Mutating a minibinder against a DUF7768 domain-containing protein

The target, a DUF7768 domain-containing protein from Oscillospiraceae: MNKNILMSSFEAEMTMKLLNYNRTFRKAYICSPLKAPTVNEFFKNIELARCYVNYATEHMCVYGKAPHAVLPTILGDNSPAERALALEFGLKLLEQCDILYVCGNRISEGMKGEIGKAASLGMPIVVFDEELFVTVKKIATANGAPKQQVSLDLKHTALSSVDPDSFIDRMVSADD

The starting binder, 66 residues long: MDYRLKEAIREIIELLEEDFPGIPKIPFKIEDINEDDYPEVLKELKKVMKEYLENSKKEDEERKTN

Computed backbone of the complex, before any changes:
């Protein structure tokens, strides 16, 4: 039946990605840095957030969500009302997610808020950088989470990378 | 430049429609938008987002009073 469809391997891969975005996957909120001292670092953080979404969606059977990679590109960071709007929408999306993924290699103030919110919601929290694990547990327990609500995943440490070029692999670097 | 802004608008629309149940209807389609429309489009998107948050706040307060 579908064997007669003439598609490139890229087109077939894209079709499978769309099929995998059905609602059988858990929603994973991507918690990663955004604000930065320079415009270049700010946009690098947005690019990294998109990389984390793509990796999680491709390799971890989740539907990755990163509103901080989308909303701040058109909402002015220099407008307190627009920044508040972006932050409130991020927290509303977090309330609808099933799991929090703490990505990257540092914890910003905004990330502390998201970790604390996930903790209070009873949401599982996964860390991918061994150096952050104790800090994330401390934030979560301060917000009422038992220590077991936070876990360390050393199989998918690609989500701790801060180099967008490390995600330009046509094949998955991580095995199942 | 304008291509990147259009893609950002597309991503915002997709985020709002896919992940925020009860979002007010967005009164345009990205395919129908020209460069001259972008200021009004951004204004409308921010209006939709603000309305959603106000509606959500009312619903939360009603639940607390019950």

The site was a largely helical surface of the target, where hydrophobic Val70, Leu71, Ile74, Leu85, Phe89 and Leu93 lay alongside charged Lys27, Arg50, Lys65, Glu82 and Lys92. The binder met it with two helices and the loop following the first. Each round mutated the incumbent, the best binder so far. All structures and outcomes here were computed rather than measured, and experiments might disagree.

Round 1. Alanine 8 to aspartate with phenylalanine 20 to asparagine was predicted to weaken the interface. In the first helix, Asp8 gained a salt bridge to target Arg50 and a hydrogen bond to Thr73, while binder Glu11 lost its own bridge to that arginine. In the loop, Phe20 had rested on target Phe89, Lys92 and Leu93, whereas the small, polar Asn20 only grazed Leu93 and Gln96. Either change could have been responsible.

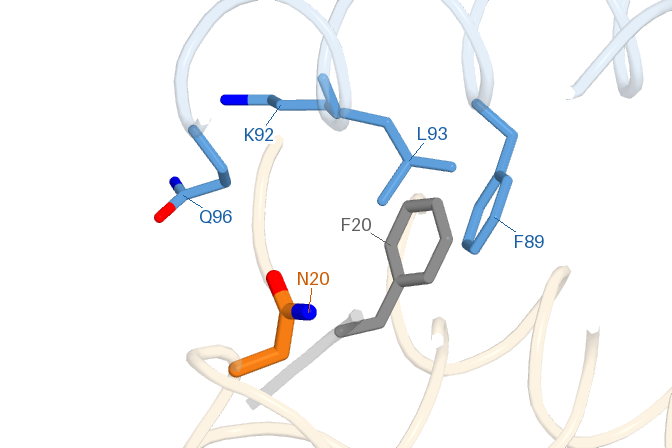
Phenylalanine 20 to asparagine near target Phe89, Lys92, Leu93 and Gln96, with the old side chain gray, the new one orange and target residues blue. These views use one predicted model apiece and draw its polar contacts as dashes; the description keeps to bonds found in a majority of the models.

Round 2. Glutamate 11 to glycine, glutamate 18 to aspartate, lysine 50 to phenylalanine and tyrosine 52 to methionine gave what was probably a much worse binder. The model could not place it reliably. Glu11 and Glu18 had paired with target Arg50 and Lys65, and Tyr52 had touched Phe89. Glycine also tends to loosen a helix, but no single cause could be assigned.

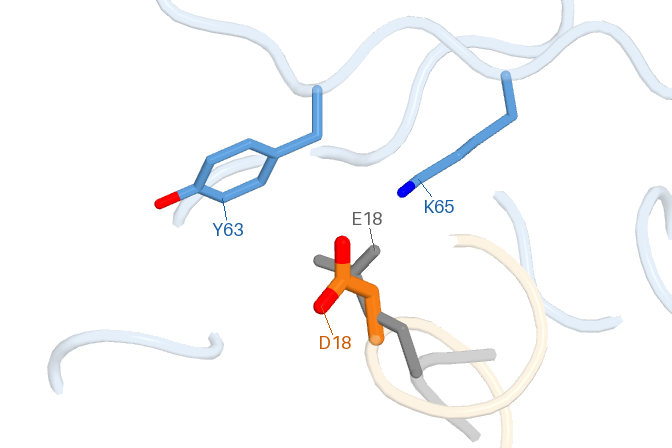
Glutamate 18 to aspartate, with target Tyr63 and Lys65.

Round 3. The variant combining alanine 8 to glutamine, glutamate 11 to aspartate, leucine 15 to tryptophan and methionine 49 to serine was predicted to be far weaker than the incumbent. Its position on the target was uncertain. Leu15 had contacted target Leu71, and Met49 had spanned Leu71, Leu85 and Phe89, so crowding by tryptophan and lost packing with serine were both plausible explanations.

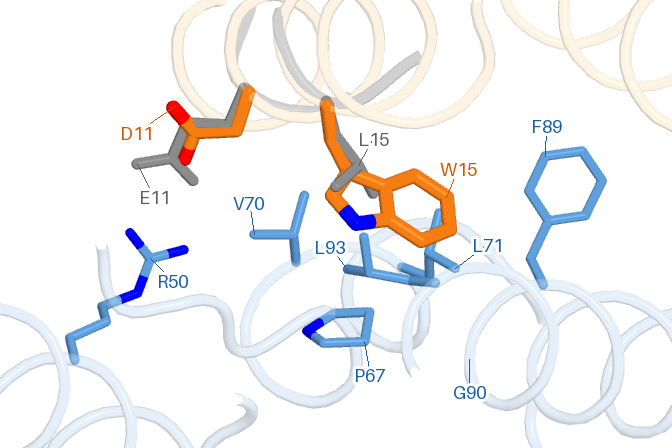
Leucine 15 to tryptophan and glutamate 11 to aspartate, overlaid on the earlier pose, near target Arg50, Val70, Leu71 and Phe89.

Round 4. Phenylalanine 20 to tyrosine with proline 21 to isoleucine was expected to leave a poorer binder. No dependable pose emerged. Tyrosine added a hydroxyl to the ring that had lain against target Phe89 and Leu93, and removing the proline, which had brushed target Gln96, may have made the loop more flexible.

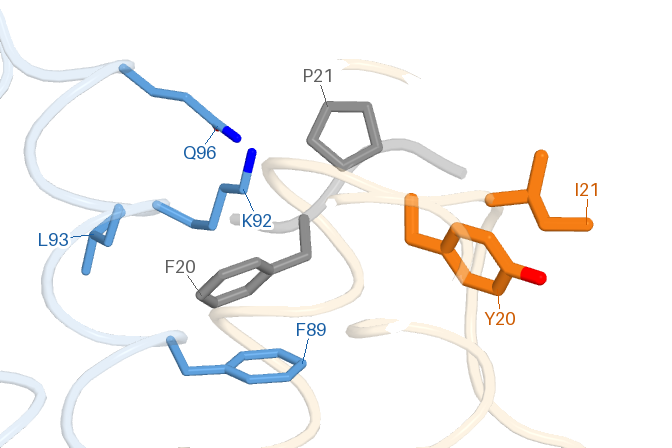
Phenylalanine 20 to tyrosine and proline 21 to isoleucine, overlaid on the earlier pose, with target Phe89, Lys92, Leu93 and Gln96.

Round 5. The glutamate 18 to glutamine variant was predicted to bind about as well as the incumbent. The neutral amide gave up the salt bridge to target Lys65 and only skimmed Tyr21. That bridge seemed dispensable, perhaps because binder Asp19 also paired with the same lysine.

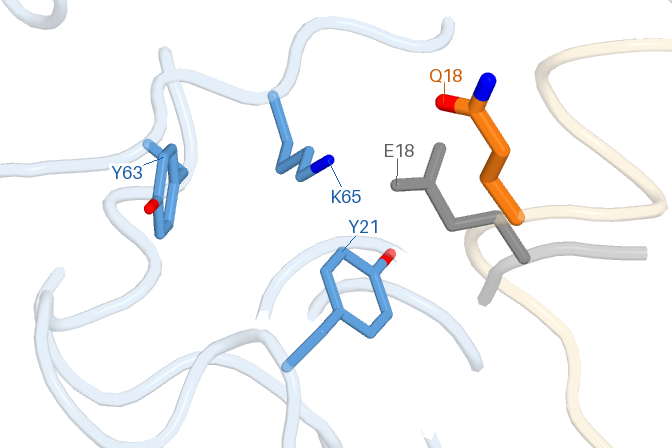
Glutamate 18 to glutamine, with target Tyr21, Tyr63 and Lys65.

Round 6. The model said aspartate 19 to leucine greatly weakened the interface. Asp19, late in the first helix, had bridged target Lys27 and Lys65 and touched Leu93, and the variant had no convincing placement. Leucine is similar in shape but uncharged, which suggested that those lysines needed the carboxylate.

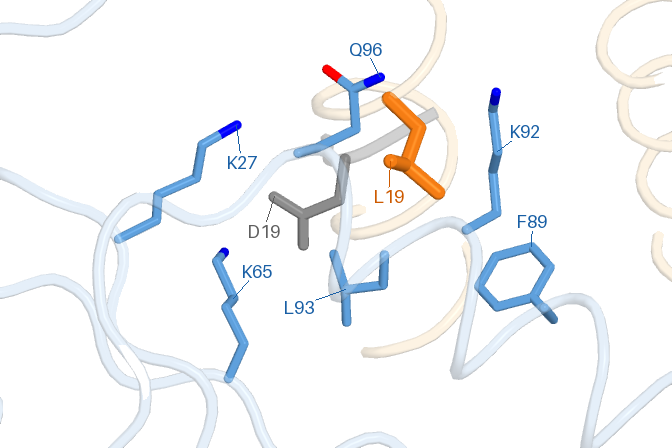
Aspartate 19 to leucine, with target Lys27, Lys65, Phe89 and Leu93.

Round 7. Leucine 16 to methionine with phenylalanine 20 to asparagine was probably a neutral change. Met16 kept the contact with target Phe89, while Asn20 made no lasting contact. Binder Leu15 and Leu45 picked up target Leu93 and Ile74, respectively, perhaps compensating. The lost aromatic ring was therefore not necessarily what had hurt in round 1.

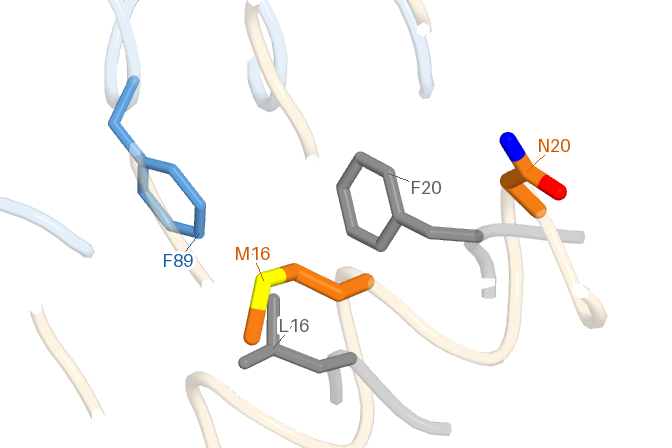
Phenylalanine 20 to asparagine and leucine 16 to methionine near target Phe89, with the old binder overlaid on the new pose.

Round 8. Against the incumbent, lysine 50 to methionine probably made an equally good binder. This second-helix position went from grazing target Leu85 to packing against it. Methionine suits a leucine neighbor, but the contact apparently added too little to matter.

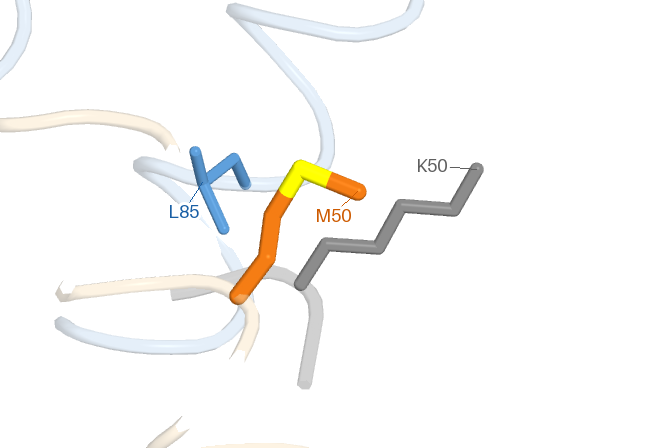
Lysine 50 to methionine beside target Leu85.

Round 9. Phenylalanine 20 to methionine was predicted to leave a better binder, and the variant became the incumbent. Met20 kept the same target partners, Phe89, Lys92 and Leu93. Binder Leu15 gained Leu93, while Tyr52 came off Phe89. The flexible chain may have let the surfaces settle together more comfortably, though the contacts alone did not explain the gain.

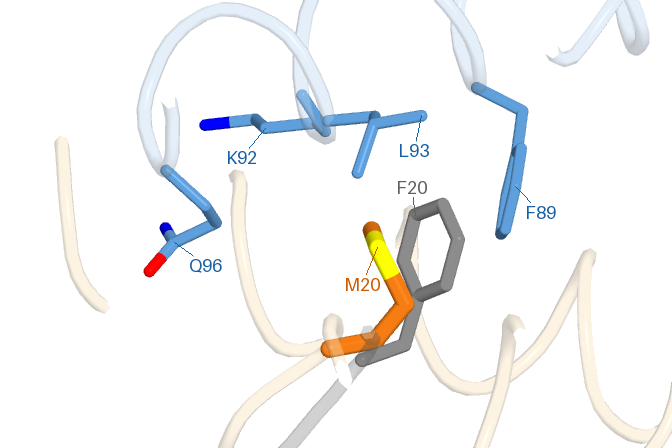
Phenylalanine 20 to methionine, with target Phe89, Lys92, Leu93 and Gln96.

Round 10. The variant with leucine 15 to methionine and leucine 53 to phenylalanine bound better in the prediction, and both mutations were carried forward. Position 15 kept target Phe89 and traded Leu93 for Pro67. On the second helix, Phe53 added target Leu85 to the leucine's partners, Glu88, Phe89 and Lys92. Binder Glu18 also bridged to target Lys65. Fuller packing around Phe89 was a reasonable explanation, but neither mutation was tested alone.

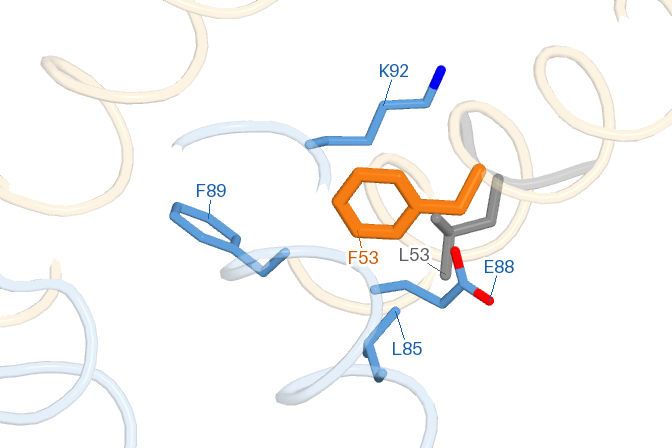
Leucine 53 to phenylalanine, with target Leu85, Glu88, Phe89 and Lys92, and the old binder overlaid on the new pose.

Round 11. According to the model, glutamate 11 to aspartate left the interface intact, and the incumbent stayed. The shorter acid still paired with target Arg50 and touched Val70, so the extra reach of glutamate appeared unnecessary.

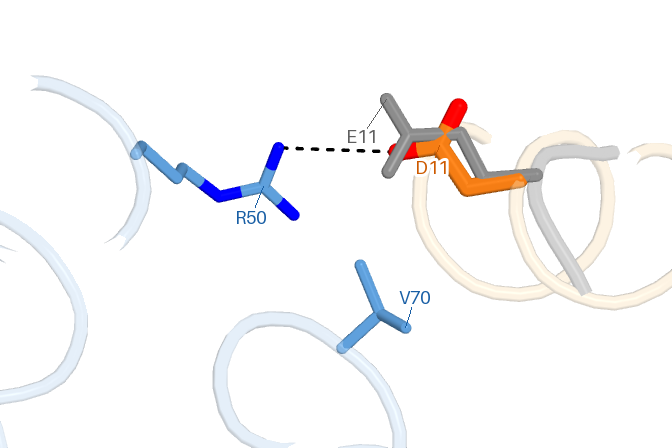
Glutamate 11 to aspartate, with target Arg50 and Val70.

Round 12. Alanine 8 to glycine, glutamate 11 to threonine, aspartate 19 to valine and lysine 50 to asparagine together probably made a far worse binder. It could not be positioned with confidence. The acids that had paired with target Arg50, Lys27 and Lys65 were gone, and all the replacements favor helices rather poorly. Round 6 made the loss of Asp19 a leading suspect.

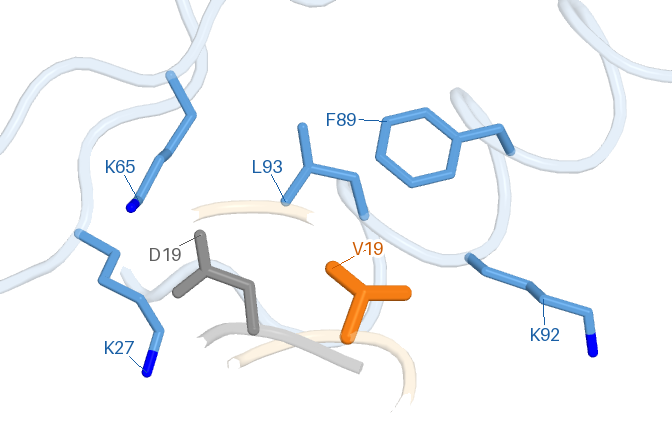
Aspartate 19 to valine, with target Lys27, Lys65, Phe89 and Leu93.

Round 13. Next to the incumbent, the leucine 16 to isoleucine variant was probably much the weaker binder. Ile16 still touched target Phe89, and the only contact lost was the hydrogen bond from binder Ser56 to target Lys92, little to explain so large a drop. Isoleucine branches close to the backbone, unlike leucine or the methionine of round 7, and may have fitted poorly in this helix.

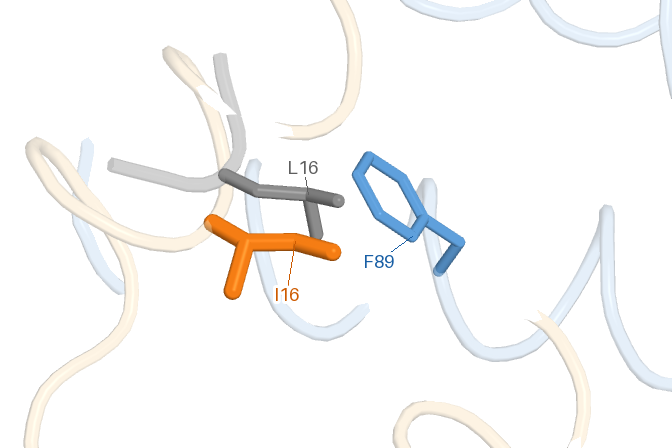
Leucine 16 to isoleucine beside target Phe89.

Round 14. Phenylalanine 53 to tryptophan was predicted to leave a much poorer binder. Trp53 retained target Glu88 but lost Leu85, Phe89 and Lys92, and a new salt bridge from binder Asp60 to Lys92 did not make up for it. The indole was presumably too large for a space that had taken leucine and phenylalanine.

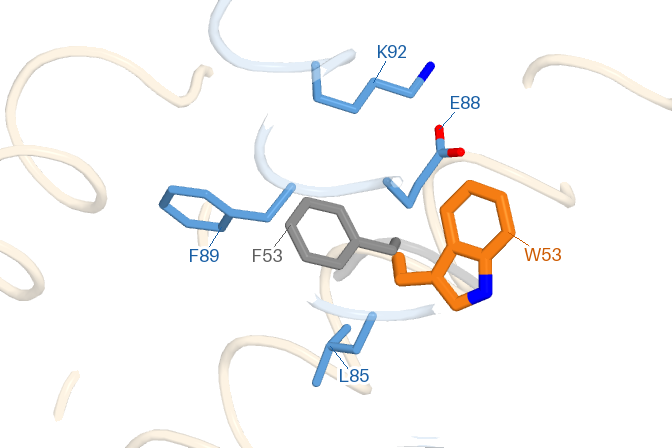
Phenylalanine 53 to tryptophan, with target Leu85, Glu88, Phe89 and Lys92.

Round 15. The variant with glutamate 18 to aspartate and proline 21 to glutamate was computed to bind worse. Asp18 lost target Lys65 and Leu18, Glu21 only brushed the target Gln96 on which proline had rested, and binder Asp19 lost its packing against target Lys27. Since the Lys65 bridge had been expendable in round 5, a disturbed helix end and loop seemed a likelier cause.

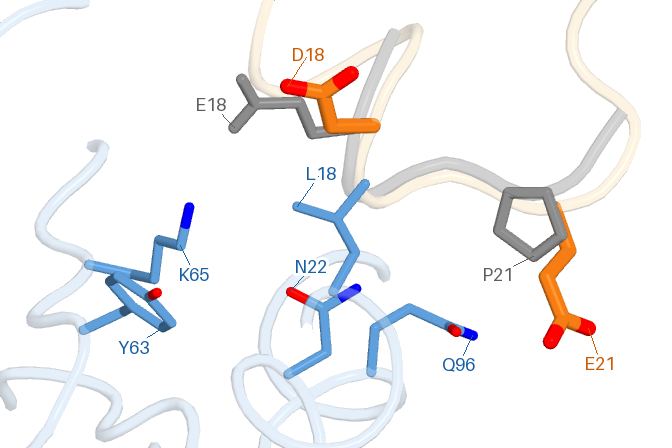
Glutamate 18 to aspartate and proline 21 to glutamate, with target Leu18, Lys65 and Gln96.

Round 16. The model said that alanine 8 to aspartate, glutamate 11 to isoleucine, glutamate 14 to aspartate and glutamate 59 to lysine together strengthened the interface, and all were carried forward. Asp8 took over the salt bridge to target Arg50, hydrogen-bonded to Thr73 and touched Val70, while Ile11 kept position 11's contact with Val70. Binder Leu5 reached target Thr73, and binder Arg4 came against Arg50 despite their like charges. Positions 14 and 59 made no persistent contact before or after. Unlike round 1, this left Asp8 without a competing acid at 11, which may have helped, though no mutation was isolated.

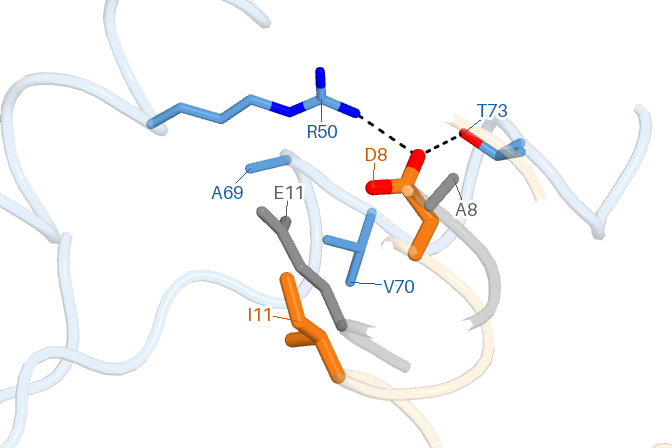
Alanine 8 to aspartate and glutamate 11 to isoleucine, with target Arg50, Ala69, Val70 and Thr73.

Round 17. Aspartate 19 to asparagine with tyrosine 52 to asparagine was probably a far worse binder. Asn19 kept target Leu93 but lost the bridges to Lys27 and Lys65, and binder Ile12, Met20 and Pro21 shed contacts too. Tyr52 had only skimmed target Lys92, so the missing charge at 19 was the likelier cause, in keeping with round 6.

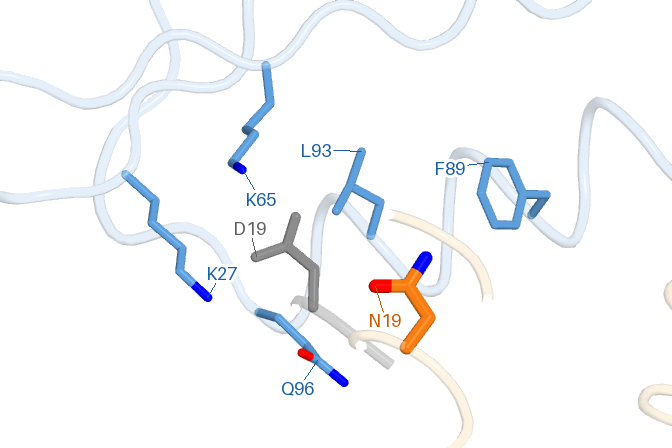
Aspartate 19 to asparagine, with target Lys27, Lys65, Phe89, Leu93 and Gln96.

The best design overall came from round 16 and was predicted to bind far better than the start, with a confidently modelled interface: MDYRLKEDIRIIIDMLEEDMPGIPKIPFKIEDINEDDYPEVLKELKKVMKEYFENSKKKDEERKTN

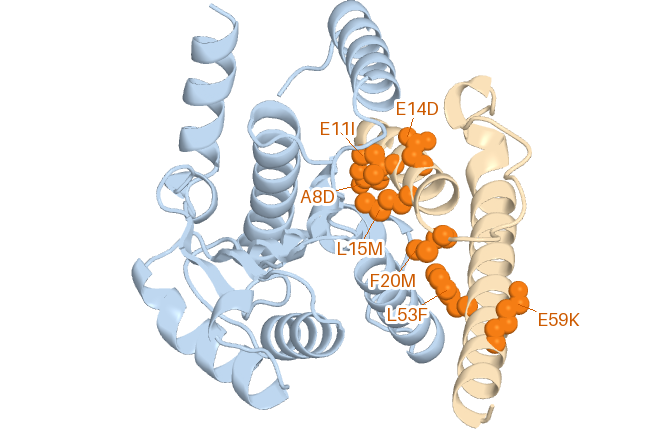
The final complex, with the target pale blue, the binder pale orange and side chains differing from the start as orange spheres.

The predictions favored a well-fitted hydrophobic center around target Phe89, supplied by binder Ile12, Met15, Leu16, Met20, Met49 and Phe53. Methionine was preferred at 20, leucine or possibly methionine at 16, and a side chain no larger than phenylalanine at 53. Around that center, they favored aspartate at 19 for target Lys27 and Lys65, and an acid facing target Arg50, with the best design using Asp8 and placing Ile11 on Val70. Binder Lys46 and Lys57 completed the interface by pairing with target Glu82 and Glu88.

The clearest things to avoid were removing the charge at 19, isoleucine at 16 and tryptophan at 53. Replacing Pro21 also looked unfavorable, though it was only tried alongside other mutations. Glutamine at 18, aspartate at 11 and methionine at 50 were tolerated without predicted benefit.